Reshaping an antibody interface against a YbjN domain protein

The target is a YbjN domain-containing protein from Candidatus Thorarchaeota: MSKLDDIAALLDEIEIIYTREEAGLLMVWDTAQFDDLKVLILASPDENWIFITALFTKFSKIPQEEQHKLMYDMLVSSWKVNGVKFVITKDDYISVTAETNDTDLTGEELRTLIDNTVGACDVLATFTPGYGD

The starting binder is an antibody Fv: VH: DVQLQESGPSLVKPSQTLSLTCSVTGDPDPYAPWSWIRKFPGNRLEYMGYVNPLGITYYNPSLKSRISITRDTSKNQYYLDLNSVTTEDTATYYCANLDNGYWGQGTLVTVSA VL: DIVLTQSPATLSVTPGNSVSLSCRASQSVKSYLHWYQQKSHESPRLLIKAASTRMSGIPSRFSGSGSGTDFTLSINSVETEDFGMYFCQQYSDNPLTFGGGTKLEIK

Modelled complex:
Amino acid sequence: MSKLDDIAALLDEIEIIYTREEAGLLMVWDTAQFDDLKVLILASPDENWIFITALFTKFSKIPQEEQHKLMYDMLVSSWKVNGVKFVITKDDYISVTAETNDTDLTGEELRTLIDNTVGACDVLATFTPGYGD
Amino acid sequence: DVQLQESGPSLVKPSQTLSLTCSVTGDPDPYAPWSWIRKFPGNRLEYMGYVNPLGITYYNPSLKSRISITRDTSKNQYYLDLNSVTTEDTATYYCANLDNGYWGQGTLVTVSA
Amino acid sequence: DIVLTQSPATLSVTPGNSVSLSCRASQSVKSYLHWYQQKSHESPRLLIKAASTRMSGIPSRFSGSGSGTDFTLSINSVETEDFGMYFCQQYSDNPLTFGGGTKLEIK
């Protein structure tokens, strides 16, 4: 049984709708700031970690004069918001990511990680140029 | 539409590194991993590994000491490096987005002295 | 690694007749199984995802069924363009694996 199989069983238990993809589990959420927000659950290659992540526009697409403030707001928000980080990925995507290596993860704990990630996406939208409309 | 095209040498000598490039055009799904697959003579397909937009990689254990998959997002290019090749690495190499069914045309690489 | 065994290795059919292709997994893959078609000198074409979901643009004569370890690709009223190789592929466990293929050929 793969780590993603264990997570999928938890999603079924807590009645969250997902699609199994070849490398992850894809959820779609409607939020205050987003219609059809995609949130992906991934496992590390050694199966020790899971990541719950959303991807946004590439950082290089942000107007240069706004980039410094955006980075500052992302760092501050990573401190303020529980259990998630606001990052720029290796591939230049602005992203919200939660992660855990908990071997005894419960459905309730998984729901909390997902809710934190989804909620942080709404926070990101409030200070990112081109979002939040 | 998303289109993929493999490029690189068609002939590689044993013990060298096989290096291939996958060029992607169109508007790819930012969540989907990009994979490398090879087809040996005799129609056997082997999954080699992937890289995704977060830079997370997976390598088939049969290849893990020899394989590297990387990307350059500024060029929309994905790379395969396979070290220390032998004649048994002769195959047609494909890049693919397996979740959406996008495959390149394939490139035959022959490993020969 | 999960082994996918496809049978028969070769299936000869007269156009207009229907066929079923088998894929058996060495352990349960649930419904995480794809079917591909590959004609000579072409790339694989995804026909069916997740055991039974036909991809957009794939003719309705193709259908997939099964779960767990036993899967079937059915082709109703085979047409001449359907001849070629068919592969199953699982994505339940890493590494992803492919079956050995079934060659569909004209009788």

The site spans a target strand and loop from R20 to A23, a largely hydrophobic sheet surface including L40, L42, F51 and L55, and the charged K38 and D91. Binder residues carry H: or L: for heavy or light chain, target residues have no prefix, and numbering is sequential along each chain. Every structure and outcome here is computed, and none is measured. Each step builds on, and is compared with, the best design so far.

Step 1. Problem: What do H:N52E in CDR-H2 and L:Y32P in CDR-L1 do together? Solution: They are predicted to be severely damaging. H:N52 only grazes L42 and D91, while L:Y32 rests against R20. The variant has no reliable pose, so charge repulsion near D91 and loop distortion by proline are only possibilities.

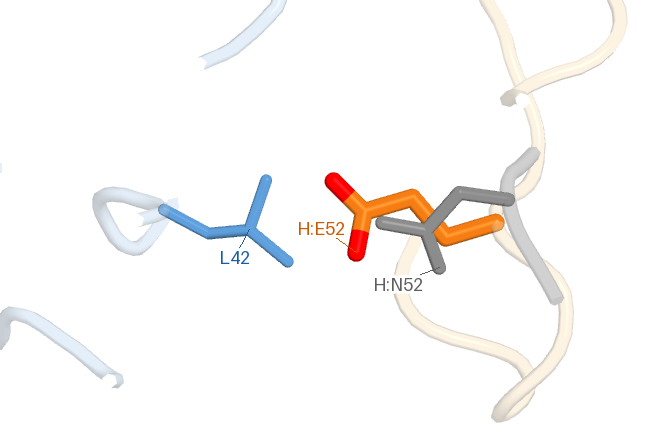
H:N52E laid onto the earlier pose near L42, with the old side chain gray, the new one orange and the target blue. Here and below, any dashes link polar atoms that lie close in one sampled model; some don't hold up in repeat predictions, and the text doesn't count them.

Step 2. Problem: How does L:Y91E in CDR-L3 fare? Solution: Predicted affinity decreases sharply. The tyrosine lies against R20, E21 and E22, and its backbone hydrogen-bonds to R20. No dependable pose emerges for glutamate, which plausibly sacrifices ring packing and repels the acidic pair.

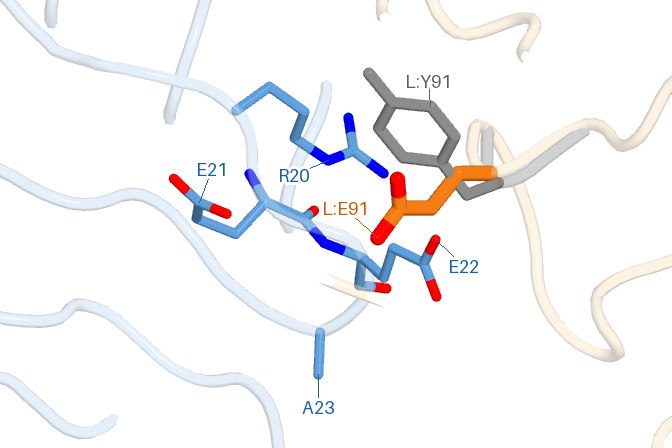
L:Y91E laid onto the earlier pose beside R20, E21, E22 and A23.

Step 3. Problem: What follows from H:Y31R in CDR-H1 with L:Y32F? Solution: The variant is a poorer predicted binder. H:Y31 hydrogen-bonds to the backbone of K38 and L55 and packs against both, plus L40 and A54. Arginine loses those bonds and A54, and brings positive charge near K38. L:F32 still meets R20, making the arginine the likelier cause.

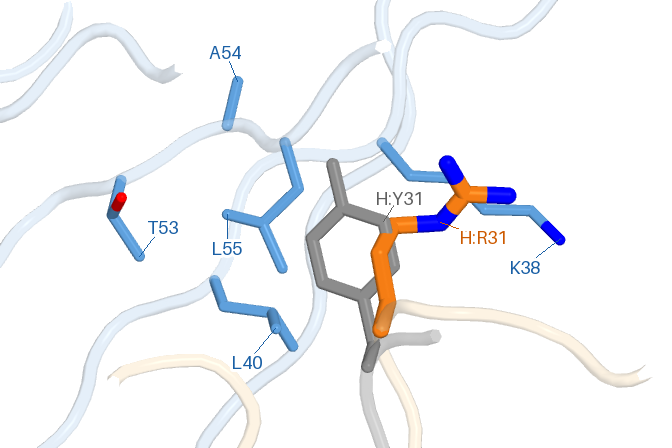
H:Y31R among K38, L40, A54 and L55.

Step 4. Problem: What happens with H:Y50R in CDR-H2 and H:D99N in CDR-H3? Solution: Predicted affinity increases, and both are carried forward. H:D99 crowds the like-charged E21 and E22; neutral asparagine hydrogen-bonds to E21, though a bond to the E22 backbone goes. H:R50 reaches E22 as well as A23. Both plausibly suit this acidic patch, but their contributions cannot be separated.

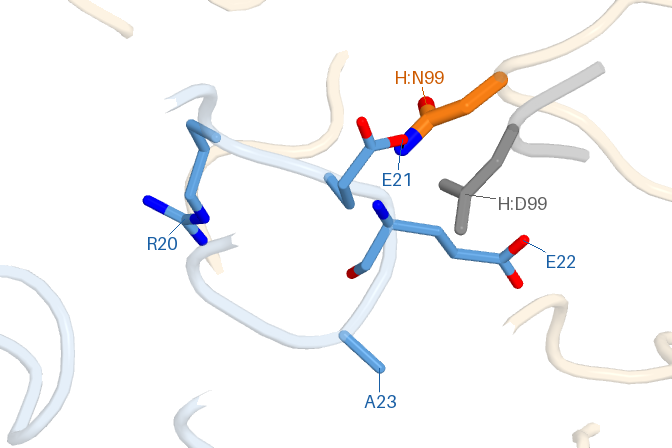
H:D99N beside R20, E21, E22 and A23.

Step 5. Problem: What is the effect of H:Y31L? Solution: It ranks lower. Leucine still touches K38 and L55 but loses L40, A54 and the hydrogen bonds, suggesting that hydrophobicity alone cannot replace tyrosine's reach and hydroxyl.

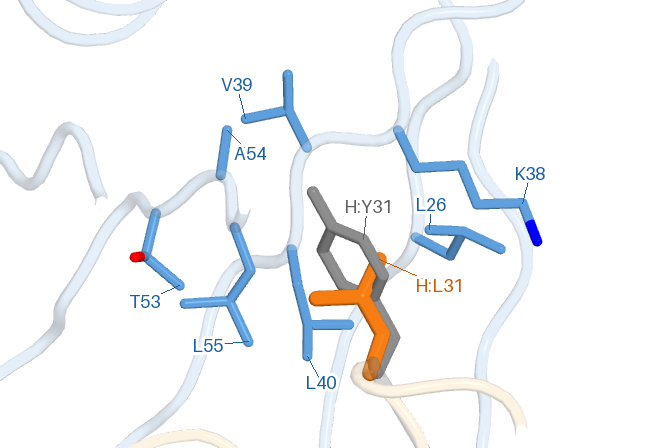
H:Y31L with K38, L40, A54 and L55.

Step 6. Problem: How do H:P33S in CDR-H1 and L:Y91F compare? Solution: They are predicted to be tolerated, without gain, and are not kept. Serine only brushes E22, where proline packs. L:F91 preserves the backbone bond to R20 and the packing on R20 and E21, so the hydroxyl seems dispensable here.

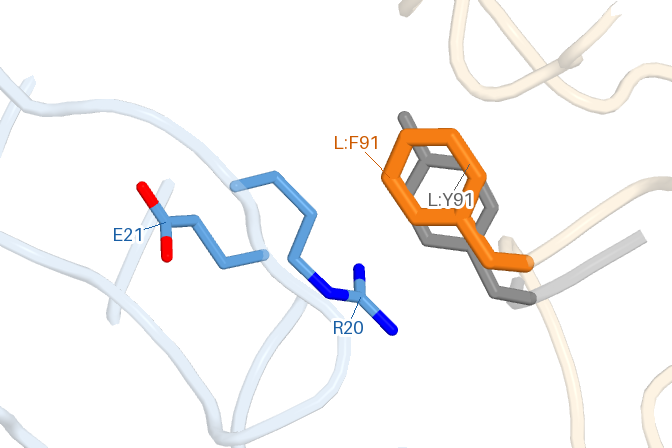
L:Y91F next to R20 and E21.

Step 7. Problem: What comes of pairing H:P30F and H:Y31M in CDR-H1? Solution: The pair ranks about level and is not adopted. Methionine retains K38, L40 and L55 but loses A54 and the hydrogen bonds. H:F30 adds L55 to proline's contact with Y93, which may compensate.

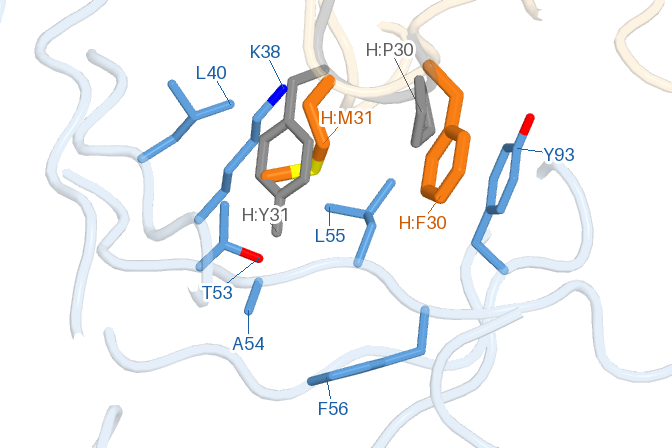
H:Y31M and H:P30F near K38, L40, L55 and Y93.

Step 8. Problem: Does H:T57V in CDR-H2 change anything? Solution: Predicted affinity is essentially unchanged, and threonine stays. Both side chains merely skim P45, probably leaving little to gain or lose.

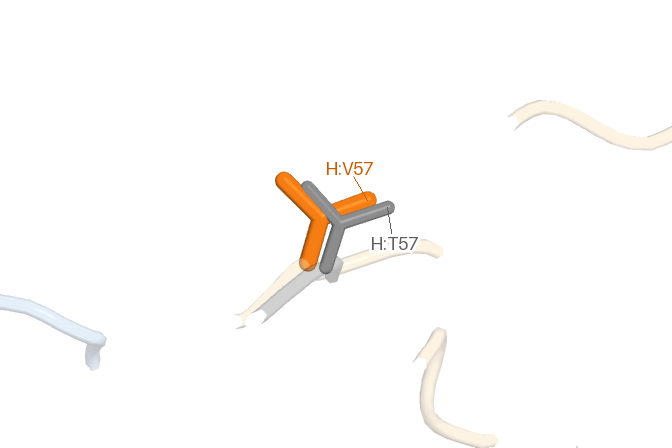
H:T57V, with no target residue close enough to draw.

Step 9. Problem: Where does H:D29T in CDR-H1 rank? Solution: It ranks lower. In the best design so far, the aspartate forms a salt bridge with K38. Threonine makes no lasting target contact, and H:Y31 loses A54, so the bridge may also help seat the loop.

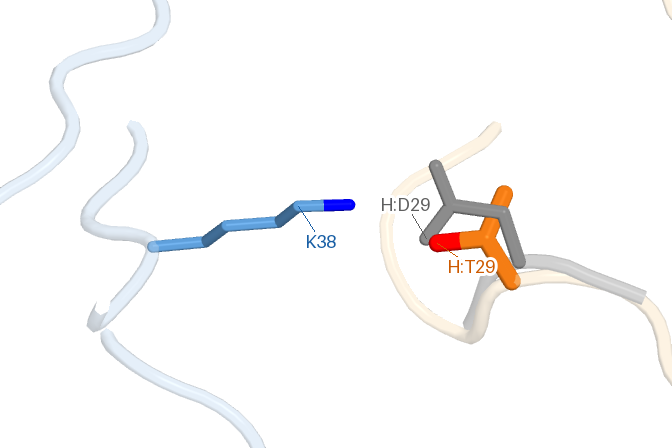
H:D29T near K38.

Step 10. Problem: What do H:D29K and H:P33Y do? Solution: They give a far poorer predicted binder, with no trustworthy pose. Lysine reverses the charge paired with K38, and tyrosine adds bulk where proline meets E22. Either could be responsible.

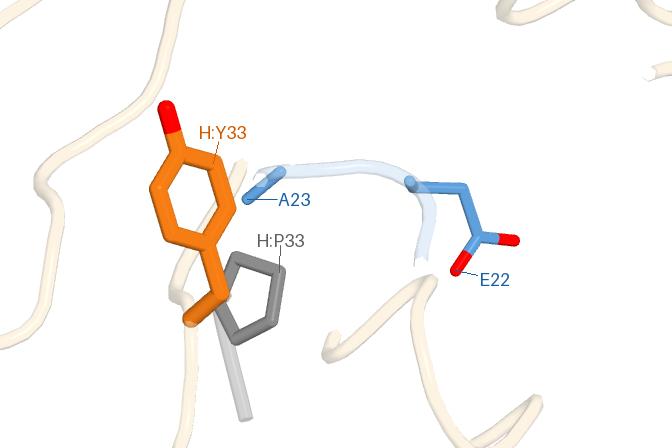
H:P33Y by E22 and A23.

Step 11. Problem: How does H:D29G fare alongside H:P53G in CDR-H2? Solution: The combination ranks far lower, and its pose is uncertain. The glycines remove the side chains that pair with K38 and rest on L40, respectively, and may loosen both loops.

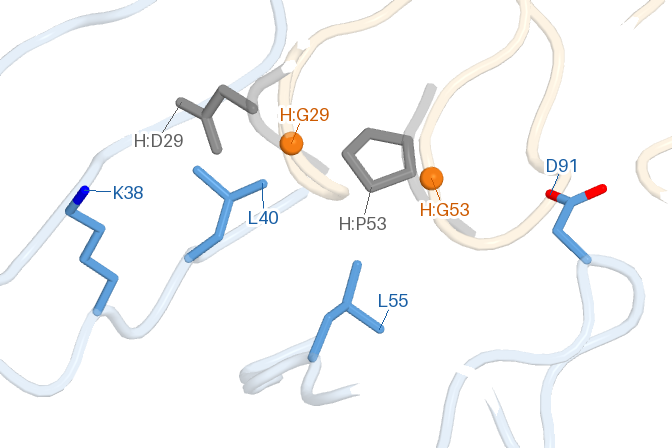
H:P53G and H:D29G with K38, L40, L55 and D91.

Step 12. Problem: What about H:P53E with H:L54F in CDR-H2? Solution: Predicted affinity decreases steeply. H:P53 contacts L40, while H:L54 sits against L42, F51 and T53. A charge on this greasy surface or an oversized ring could be at fault, but no credible pose distinguishes them.

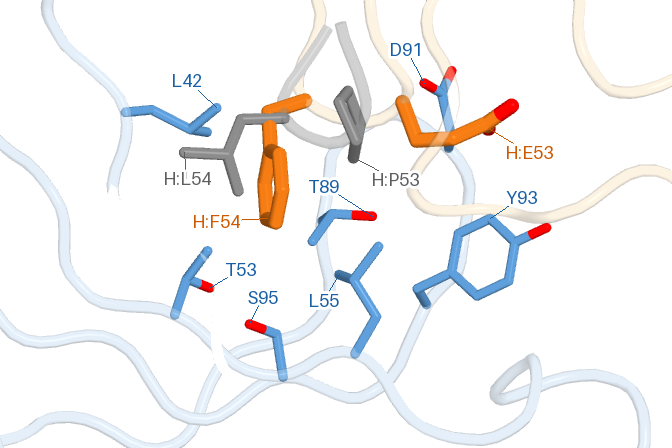
H:L54F and H:P53E near L42, T53, L55 and D91.

Step 13. Problem: What results from H:P53L with H:G55D in CDR-H2? Solution: The pair is predicted to be advantageous and is carried forward. Leucine trades proline's L40 contact for L55. Where glycine hardly reaches D91, aspartate forms a salt bridge with K90. Framework H:T73 also gains a hydrogen bond to the K90 backbone while losing one to K58. Hydrophobic packing and charge pairing may both contribute.

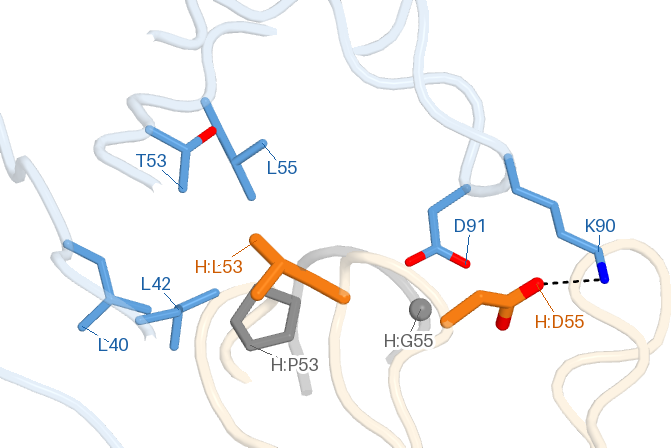
H:P53L and H:G55D with L40, L55, K90 and D91.

Step 14. Problem: How does H:Y31V perform? Solution: It is predicted to be strongly damaging. Valine scarcely reaches L40 and L55, and tyrosine's hydrogen bonds and packing on K38 and A54 disappear. It is probably too short for this spot.

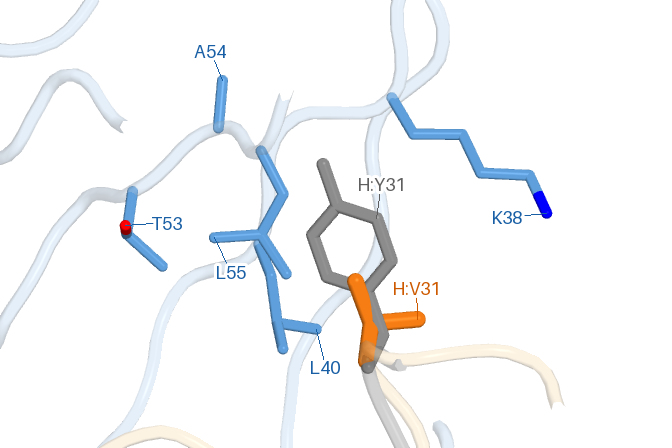
H:Y31V facing K38, L40, A54 and L55.

Step 15. Problem: What does H:I56F in CDR-H2 do? Solution: It gives a better predicted binder and is kept. Phenylalanine retains isoleucine's contacts with P45 and F51 and adds L42 and S44, while H:Y58 gains a hydrogen bond to the A43 backbone. The broader ring appears to cover this surface more fully.

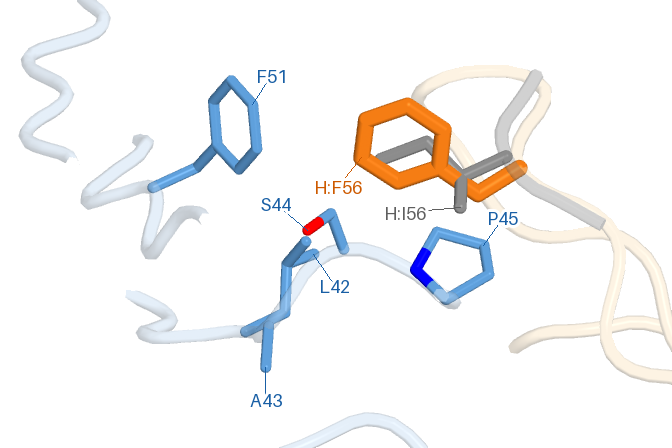
H:I56F against L42, S44, P45 and F51.

Step 16. Problem: What is the effect of H:P30R with H:F56I? Solution: The variant ranks far lower. Isoleucine gives up L42, and H:Y58 loses A43 and P45. H:R30 keeps proline's packing on L55 and Y93, adding a hydrogen bond to the L55 backbone and a salt bridge with D133. Undoing step 15 probably costs something, but the contacts do not fully explain so large a drop.

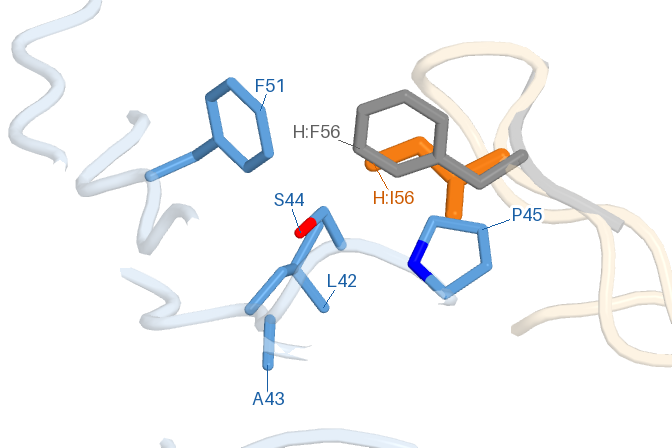
H:F56I beside L42, S44, P45 and F51.

The best design overall comes from step 15 and carries H:Y50R, H:P53L, H:G55D, H:I56F and H:D99N. It is a far better predicted binder than the start, with a confidently modelled interface: VH: DVQLQESGPSLVKPSQTLSLTCSVTGDPDPYAPWSWIRKFPGNRLEYMGRVNLLDFTYYNPSLKSRISITRDTSKNQYYLDLNSVTTEDTATYYCANLNNGYWGQGTLVTVSA VL: DIVLTQSPATLSVTPGNSVSLSCRASQSVKSYLHWYQQKSHESPRLLIKAASTRMSGIPSRFSGSGSGTDFTLSINSVETEDFGMYFCQQYSDNPLTFGGGTKLEIK

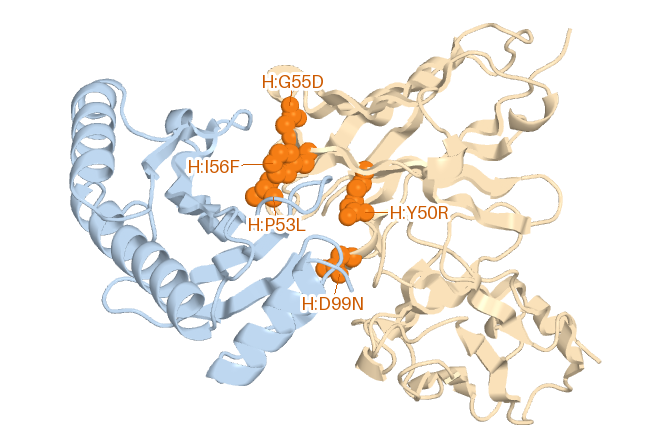
The final complex, with the target pale blue, the binder pale orange and side chains that differ from the start as orange spheres.

For this target, the predictions favor hydrophobic coverage of the sheet, with matched charges around it. The surface from L40 to L55 suits tyrosine at H:31, leucines at H:53 and H:54, and phenylalanine at H:56. Around R20, E21 and E22, they favor aromatic rings at L:32 and L:91, and arginine at H:50 together with neutral asparagine at H:99. Aspartate at H:55, tested only alongside H:L53, complements K90. Aspartate at H:29 also looks worth keeping, although its K38 bridge is not evident in the final model.

The predictions argue against short aliphatic side chains at H:31, acids facing E21 and E22, and, less certainly, positive charge near K38. Glycine or glutamate at H:53 and proline at L:32 also warrant caution, though each appears only alongside another replacement.